The starting design was a nanobody that sat against the Ladderlectin-like protein of Euteleosteomorpha, using all three CDRs and part of its framework. Every structure and binding outcome described here was computed, and none was measured.

Target: PVLEEAAAPESRFNYCPDGWYSHNSRCFIVSNTASTWFSAEEHCTGLGAHLASATNPREYAFLQEITKRSGLSNAWLGGFRLQSRWMWIDSQGLYYTNWYSQSSSSSYPCMYLTTSNGWCNTQCTSSLRFICSKNPFTC

Starting design: QLQLVESGGGLVQAGGSMRLSCAASGSGKTFLSGWHRQAPGKQRELVAAILGEVTDYDDSVKGRFTISRDNTKNTVYLQMNSLKVEDTAVYYCARYVLVRGRLERYWGQGTQVTVSS

Modelled complex:
Amino acid sequence: PVLEEAAAPESRFNYCPDGWYSHNSRCFIVSNTASTWFSAEEHCTGLGAHLASATNPREYAFLQEITKRSGLSNAWLGGFRLQSRWMWIDSQGLYYTNWYSQSSSSSYPCMYLTTSNGWCNTQCTSSLRFICSKNPFTC
Amino acid sequence: QLQLVESGGGLVQAGGSMRLSCAASGSGKTFLSGWHRQAPGKQRELVAAILGEVTDYDDSVKGRFTISRDNTKNTVYLQMNSLKVEDTAVYYCARYVLVRGRLERYWGQGTQVTVSS
Repeated sequence: PVLEEAAAPESRFNYCPDGWYSHNSRCFIVSNTASTWFSAEEHCTGLGAHLASATNPREYAFLQEITKRSGLSNAWLGGFRLQSRWMWIDSQGLYYTNWYSQSSSSSYPCMYLTTSNGWCNTQCTSSLRFICSKNPFTC
Repeated sequence: QLQLVESGGGLVQAGGSMRLSCAASGSGKTFLSGWHRQAPGKQRELVAAILGEVTDYDDSVKGRFTISRDNTKNTVYLQMNSLKVEDTAVYYCARYVLVRGRLERYWGQGTQVTVSS
């Protein structure tokens, strides 16, 4: 992967906190509580994280799997609509899309994962469990 | 570059009203903004948030507080009505701003709100 610095160290150990899943040099956790999209992002930032992005099909499939393992059929992701453009709250580029259903309503600017299909949007005040993501520790 | 300046705090009697303002100076667009508060000995908590025209509130302030924005002044407001002693806290404005393709969250310095019985 490309870093903001000129070069990365040749070797390092990547660690995720206890209870977090590791996937492709990112750490993920599925929440134990449901909340609005806003409160979910706030919860994630308290853990040093953000609501998760899904930047490629393998990452989305992984997020679907950990969501399913938690007994859920959906979960908030960090996708939101700013005017007419979708963005990830963790600042990953939103070039990969996997919409199962996308409402054009301005009342539905918040994105959620489904375990059976691509992602959808809905009102941000819905109460859903959610996925946080952060970078791993290195030693 | 970006500075957030909260204003409007102070002392108010229980049952009273107050409006907080959060003006941003500098460049950058934002549609995701929030007000947080921190009472003595407590953790900072989200009170109200606004994303575009969509708002959300903590249960303890629903029906009493209203978050709004004035895009021409690049200012976000928190209208606080029916104030209670429990609302006493330092109130902080937070805003996500797109800077060179990255979203960054900025905090104001905080403004004290004291509600007396």

Numbering is sequential along each chain, not by antibody convention. The binder's L32, L46, A49, L51, V54 and D56 gathered around target F38. Its H36, Y96 and R105 faced acidic E41 and E42 on the same target helix, while its F31 and L103 covered a hydrophobic patch formed by target F80, L82, M87 and I89.

The first variant, Y96E with R105T in CDR3, ranked far lower than the start. Y96 had hydrogen-bonded to target E41, and R105 had formed a salt bridge with target E42 and a hydrogen bond with T45. The variant could not be placed reliably, but adding an acid and removing a base beside these glutamates probably caused repulsion.

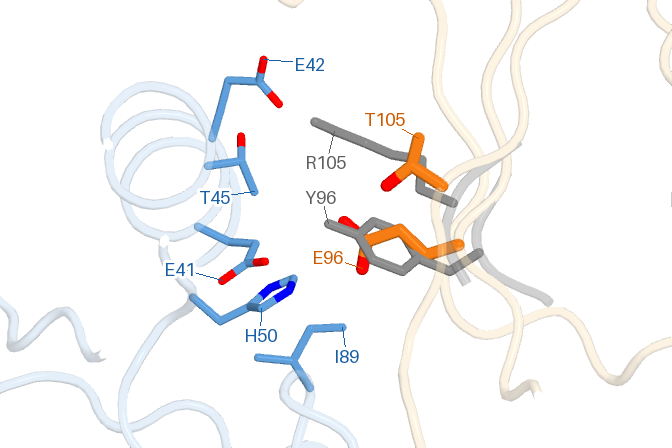
Y96E and R105T overlaid on the earlier pose, with old side chains gray, new ones orange and target residues, including E41 and E42, blue. Dashes in these pictures mark polar contacts in a single prediction; the text counts only contacts that most of the models share.

Pairing R102Q with R105W was predicted to impair binding severely. Binder R102 had only grazed target S91, whereas tryptophan could not reproduce R105's salt bridge to target E42. With no dependable pose, the cause stayed uncertain.

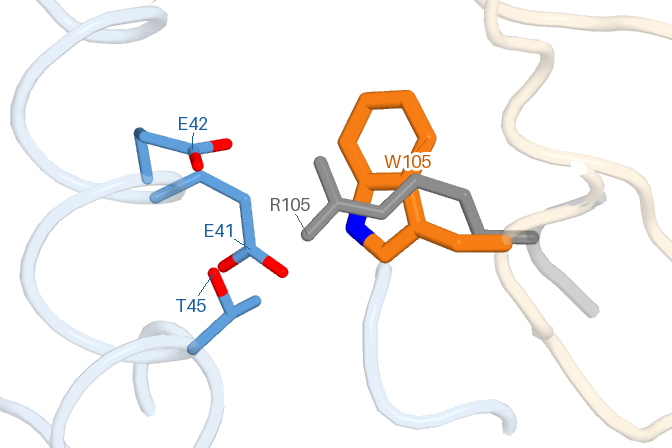
R105W overlaid on the earlier pose, near target E41, E42 and T45.

With K29L in CDR1 and T55A in CDR2, predicted affinity increased, and this became the running best. Position 29 traded a glancing contact with target Q83 for one with L82, and position 55 stayed at the fringe of target T125. Elsewhere, binder L103 lost target M87 and binder R105 lost its bond to target T45. These contacts did not explain the gain.

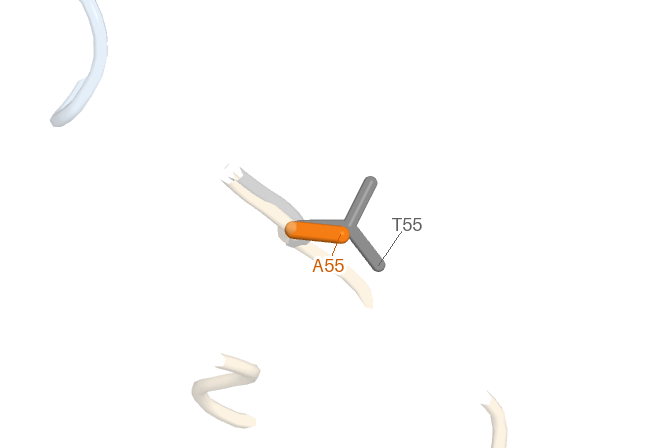
T55A, with no target residue close enough to draw.

L29V and Y96L together ranked far below the running best. Position 29 still only brushed target L82. Y96, by now in faint contact with target E41 and T45, gave way to a leucine resting on target I89. A purely hydrophobic residue may have suited this polar edge poorly, though the edits were not separated.

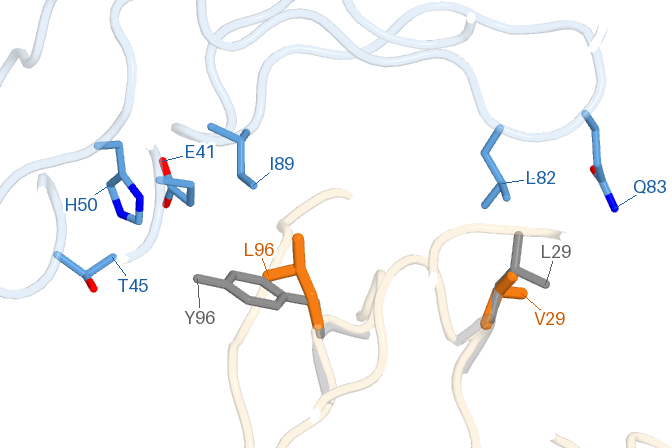
Y96L and L29V, with target E41, T45, L82 and I89.

Y96R alone was predicted to boost binding and was carried forward. Where tyrosine had hardly reached the target helix, arginine lay against E41, formed salt bridges with E41 and E42, and hydrogen-bonded to T45. Its long, positively charged side chain apparently complemented the acidic surface.

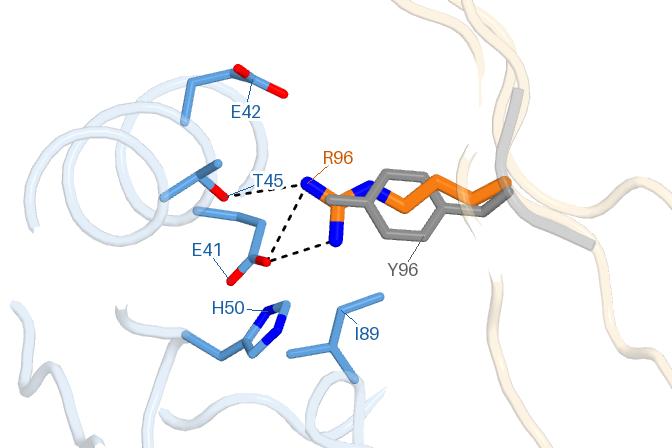
Y96R beside target E41, E42 and T45.

Predicted affinity decreased with D56E in CDR2 and L103I in CDR3. The longer acid kept target T36 and F38 and added a hydrogen bond to S39, but left T125, while binder L46 lost target F38. Isoleucine preserved leucine's contacts with target F80 and I89 and its backbone bond to S91. Looser packing around F38 was one possible cause.

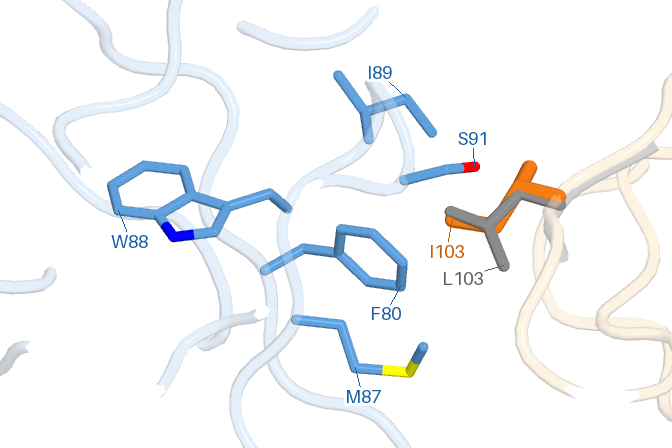
L103I with target F80, I89 and S91.

F31G in CDR1, combined with R105H, left the ranking about the same, and neither edit was kept. F31 had covered target F80, L82 and I89, whereas glycine merely skimmed L82. Histidine gave up the salt bridge to target E42, and binder H36 and L46 also lost contacts. Why so much loss cost so little was unclear.

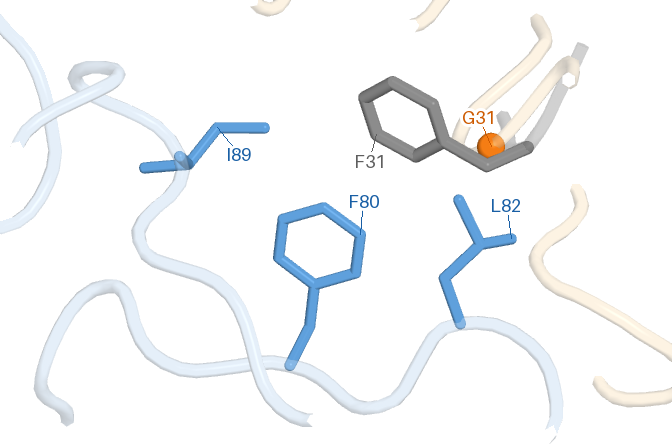
F31G near target F80, L82 and I89.

R96D was predicted to diminish binding sharply. Arginine's links to target E41, E42 and T45 gave way to a model with no trustworthy pose. As with the earlier glutamate at this position, repulsion between like charges was the likely reason.

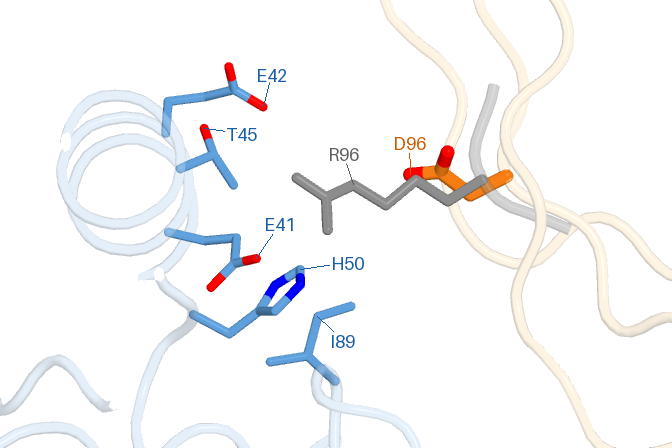
R96D with target E41, E42 and T45.

The charge reversal R105D ranked far lower. Aspartate made no stable contact in place of the salt bridge to target E42, and the binder's packing on target F38, F80 and T125 thinned. Since the histidine variant had lost that bridge without an overall penalty, the added negative charge probably mattered more than the missing bond.

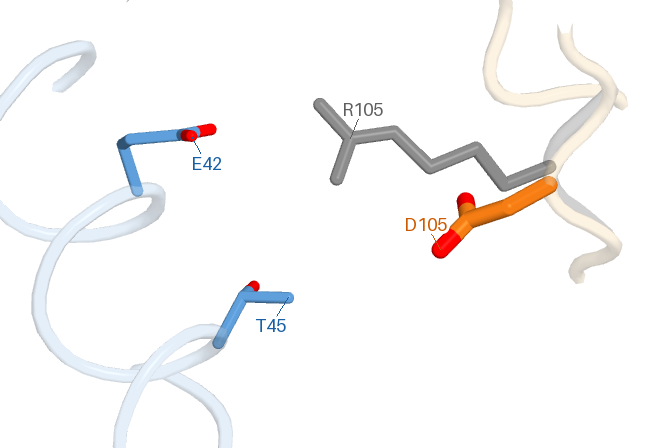
R105D near target E42 and T45.

Two CDR1 edits, F31L and S33A, were predicted to improve binding and joined the running best. Leucine retained target F80 and L82 and reached M87 instead of I89, while position 33 had no lasting contact before or after. Binder V54 gained target C124 and binder R96 a hydrogen bond to target H50, although binder L29 lost packing against target L82. The nanobody may have settled more snugly, but neither edit could be credited alone.

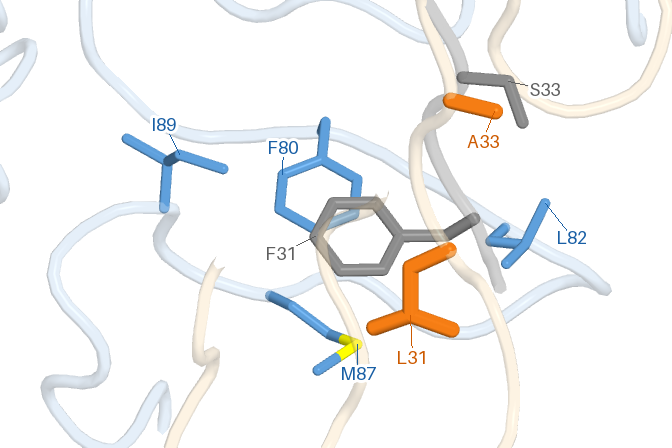
F31L and S33A, with target F80, L82, M87 and I89.

L51F in CDR2 greatly decreased predicted affinity. Leucine had spanned target F38, F80 and P109. Phenylalanine kept the latter two and reached C124 but left F38, and binder V54 came away from target F38 and P109. The ring seemed too bulky for this hollow, displacing its neighbour.

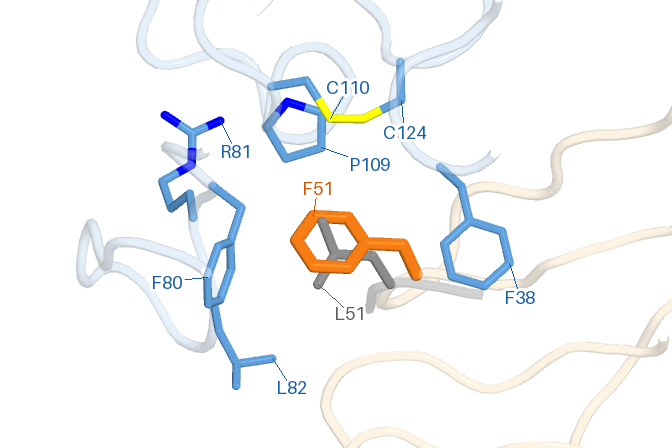
L51F among target F38, F80, P109 and C124.

The variant carrying D56F and R105K ranked far lower. Phenylalanine still leaned on target T36 and F38, but lost aspartate's hydrogen bond to T36 and its contact with T125. Lysine only grazed target T45 instead of pairing with E42, and binder R96 lost some of its hold on target E41 and H50. Either edit could have been responsible.

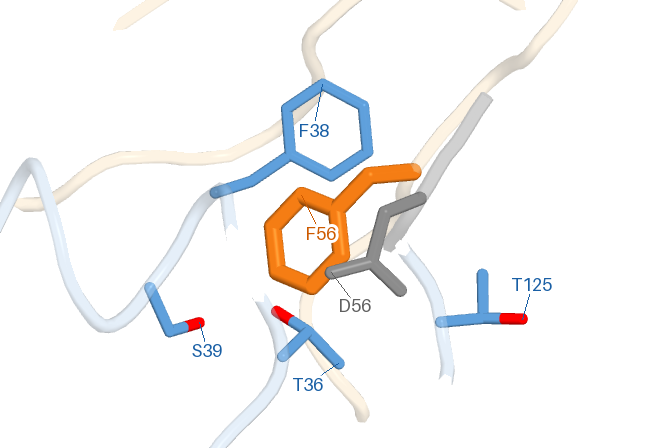
D56F beside target T36, F38 and T125.

R96F plus R102T was predicted to impair binding greatly. Phenylalanine kept only target I89, giving up the salt bridge to E41 and the hydrogen bonds to T45 and H50. Threonine scarcely reached target S91, where R102 had rested. Like the earlier leucine, this suggested that hydrophobic contact was not enough at position 96.

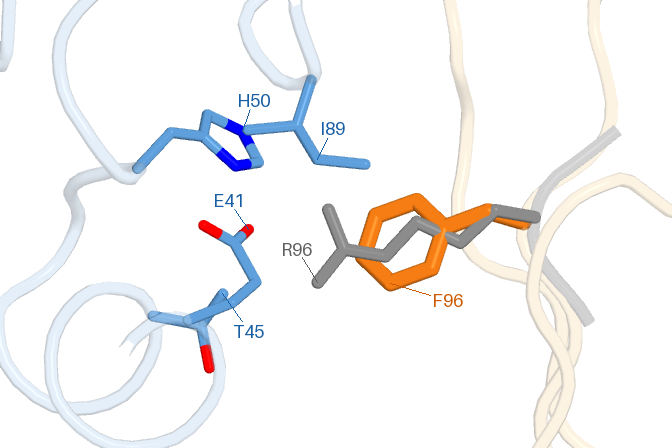
R96F with target E41, T45, H50 and I89.

A49G in CDR2 left predicted affinity essentially unchanged and was not adopted. Removing the methyl group weakened the contact with target F38, so that contact probably contributed little.

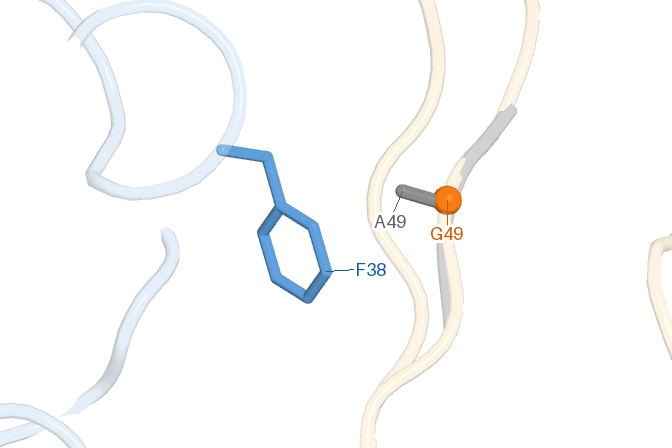
A49G next to target F38.

Together, T30V and L51T were predicted to diminish binding markedly. Position 30 remained at the margin of target L82. Threonine at 51 held target F38 but lost F80 and P109, and the binder's D56 and R96 lost their links to target T125 and H50, respectively. A smaller, more polar residue plausibly underfilled the hollow that phenylalanine had seemed to crowd.

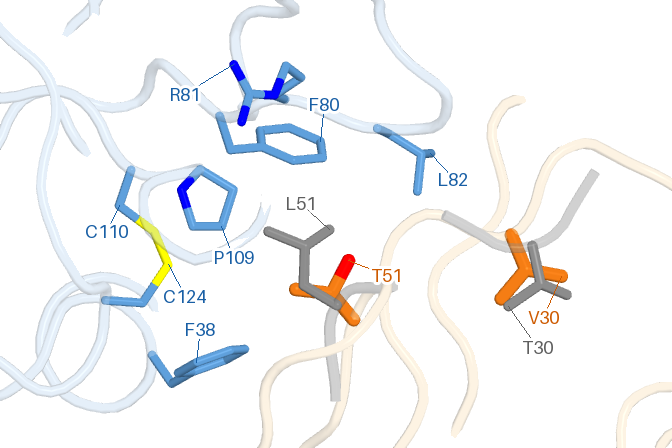
L51T and T30V, with target F38, F80, L82 and P109.

G52K in CDR2 with R102H ranked far below the running best. G52 had lain just within reach of target L82, and R102 against target S91. No reliable pose emerged to explain the drop, though replacing a loop glycine can strain the backbone or crowd its surroundings.

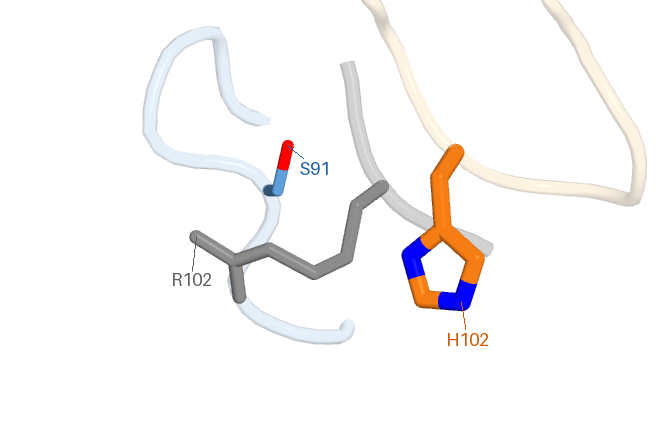
R102H overlaid on the earlier pose, near target S91.

The best design overall carried K29L, F31L, S33A, T55A and Y96R. It ranked far higher than the start, and its interface was modelled with confidence.

Final design: QLQLVESGGGLVQAGGSMRLSCAASGSGLTLLAGWHRQAPGKQRELVAAILGEVADYDDSVKGRFTISRDNTKNTVYLQMNSLKVEDTAVYYCARRVLVRGRLERYWGQGTQVTVSS

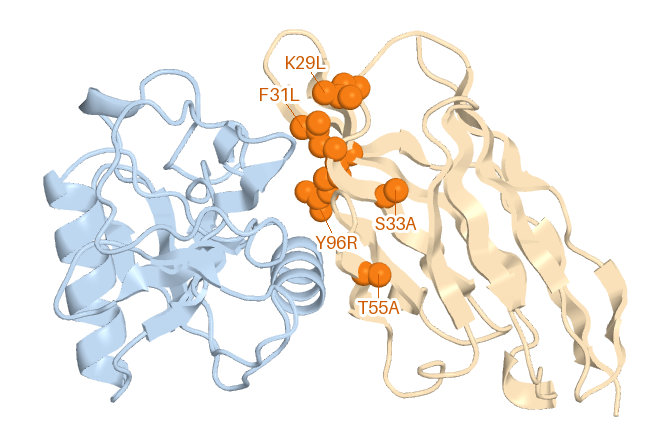
The final complex, with the target pale blue, the binder pale orange and side chains that differ from the start as orange spheres.

The predictions favored a binder that met the target's acidic helix with positive charge. The clearest case was arginine at binder position 96, which engaged target E41, T45 and H50, supported by binder R105 and H36 at target E42. Acids at 96 or 105 were strongly disfavored, as were variants with leucine or phenylalanine at 96.

On the hydrophobic surface, the predictions favored medium-sized aliphatic side chains: binder L51 and V54 against target F38 and P109, and binder L31 and L103 over the patch around target F80. Position 51 appeared sensitive to size, while 31 and 49 seemed more forgiving. The highest-ranked designs also kept aspartate at 56, bonded to target T36, along with binder G52 and R102, although replacements for these were tested only alongside other edits.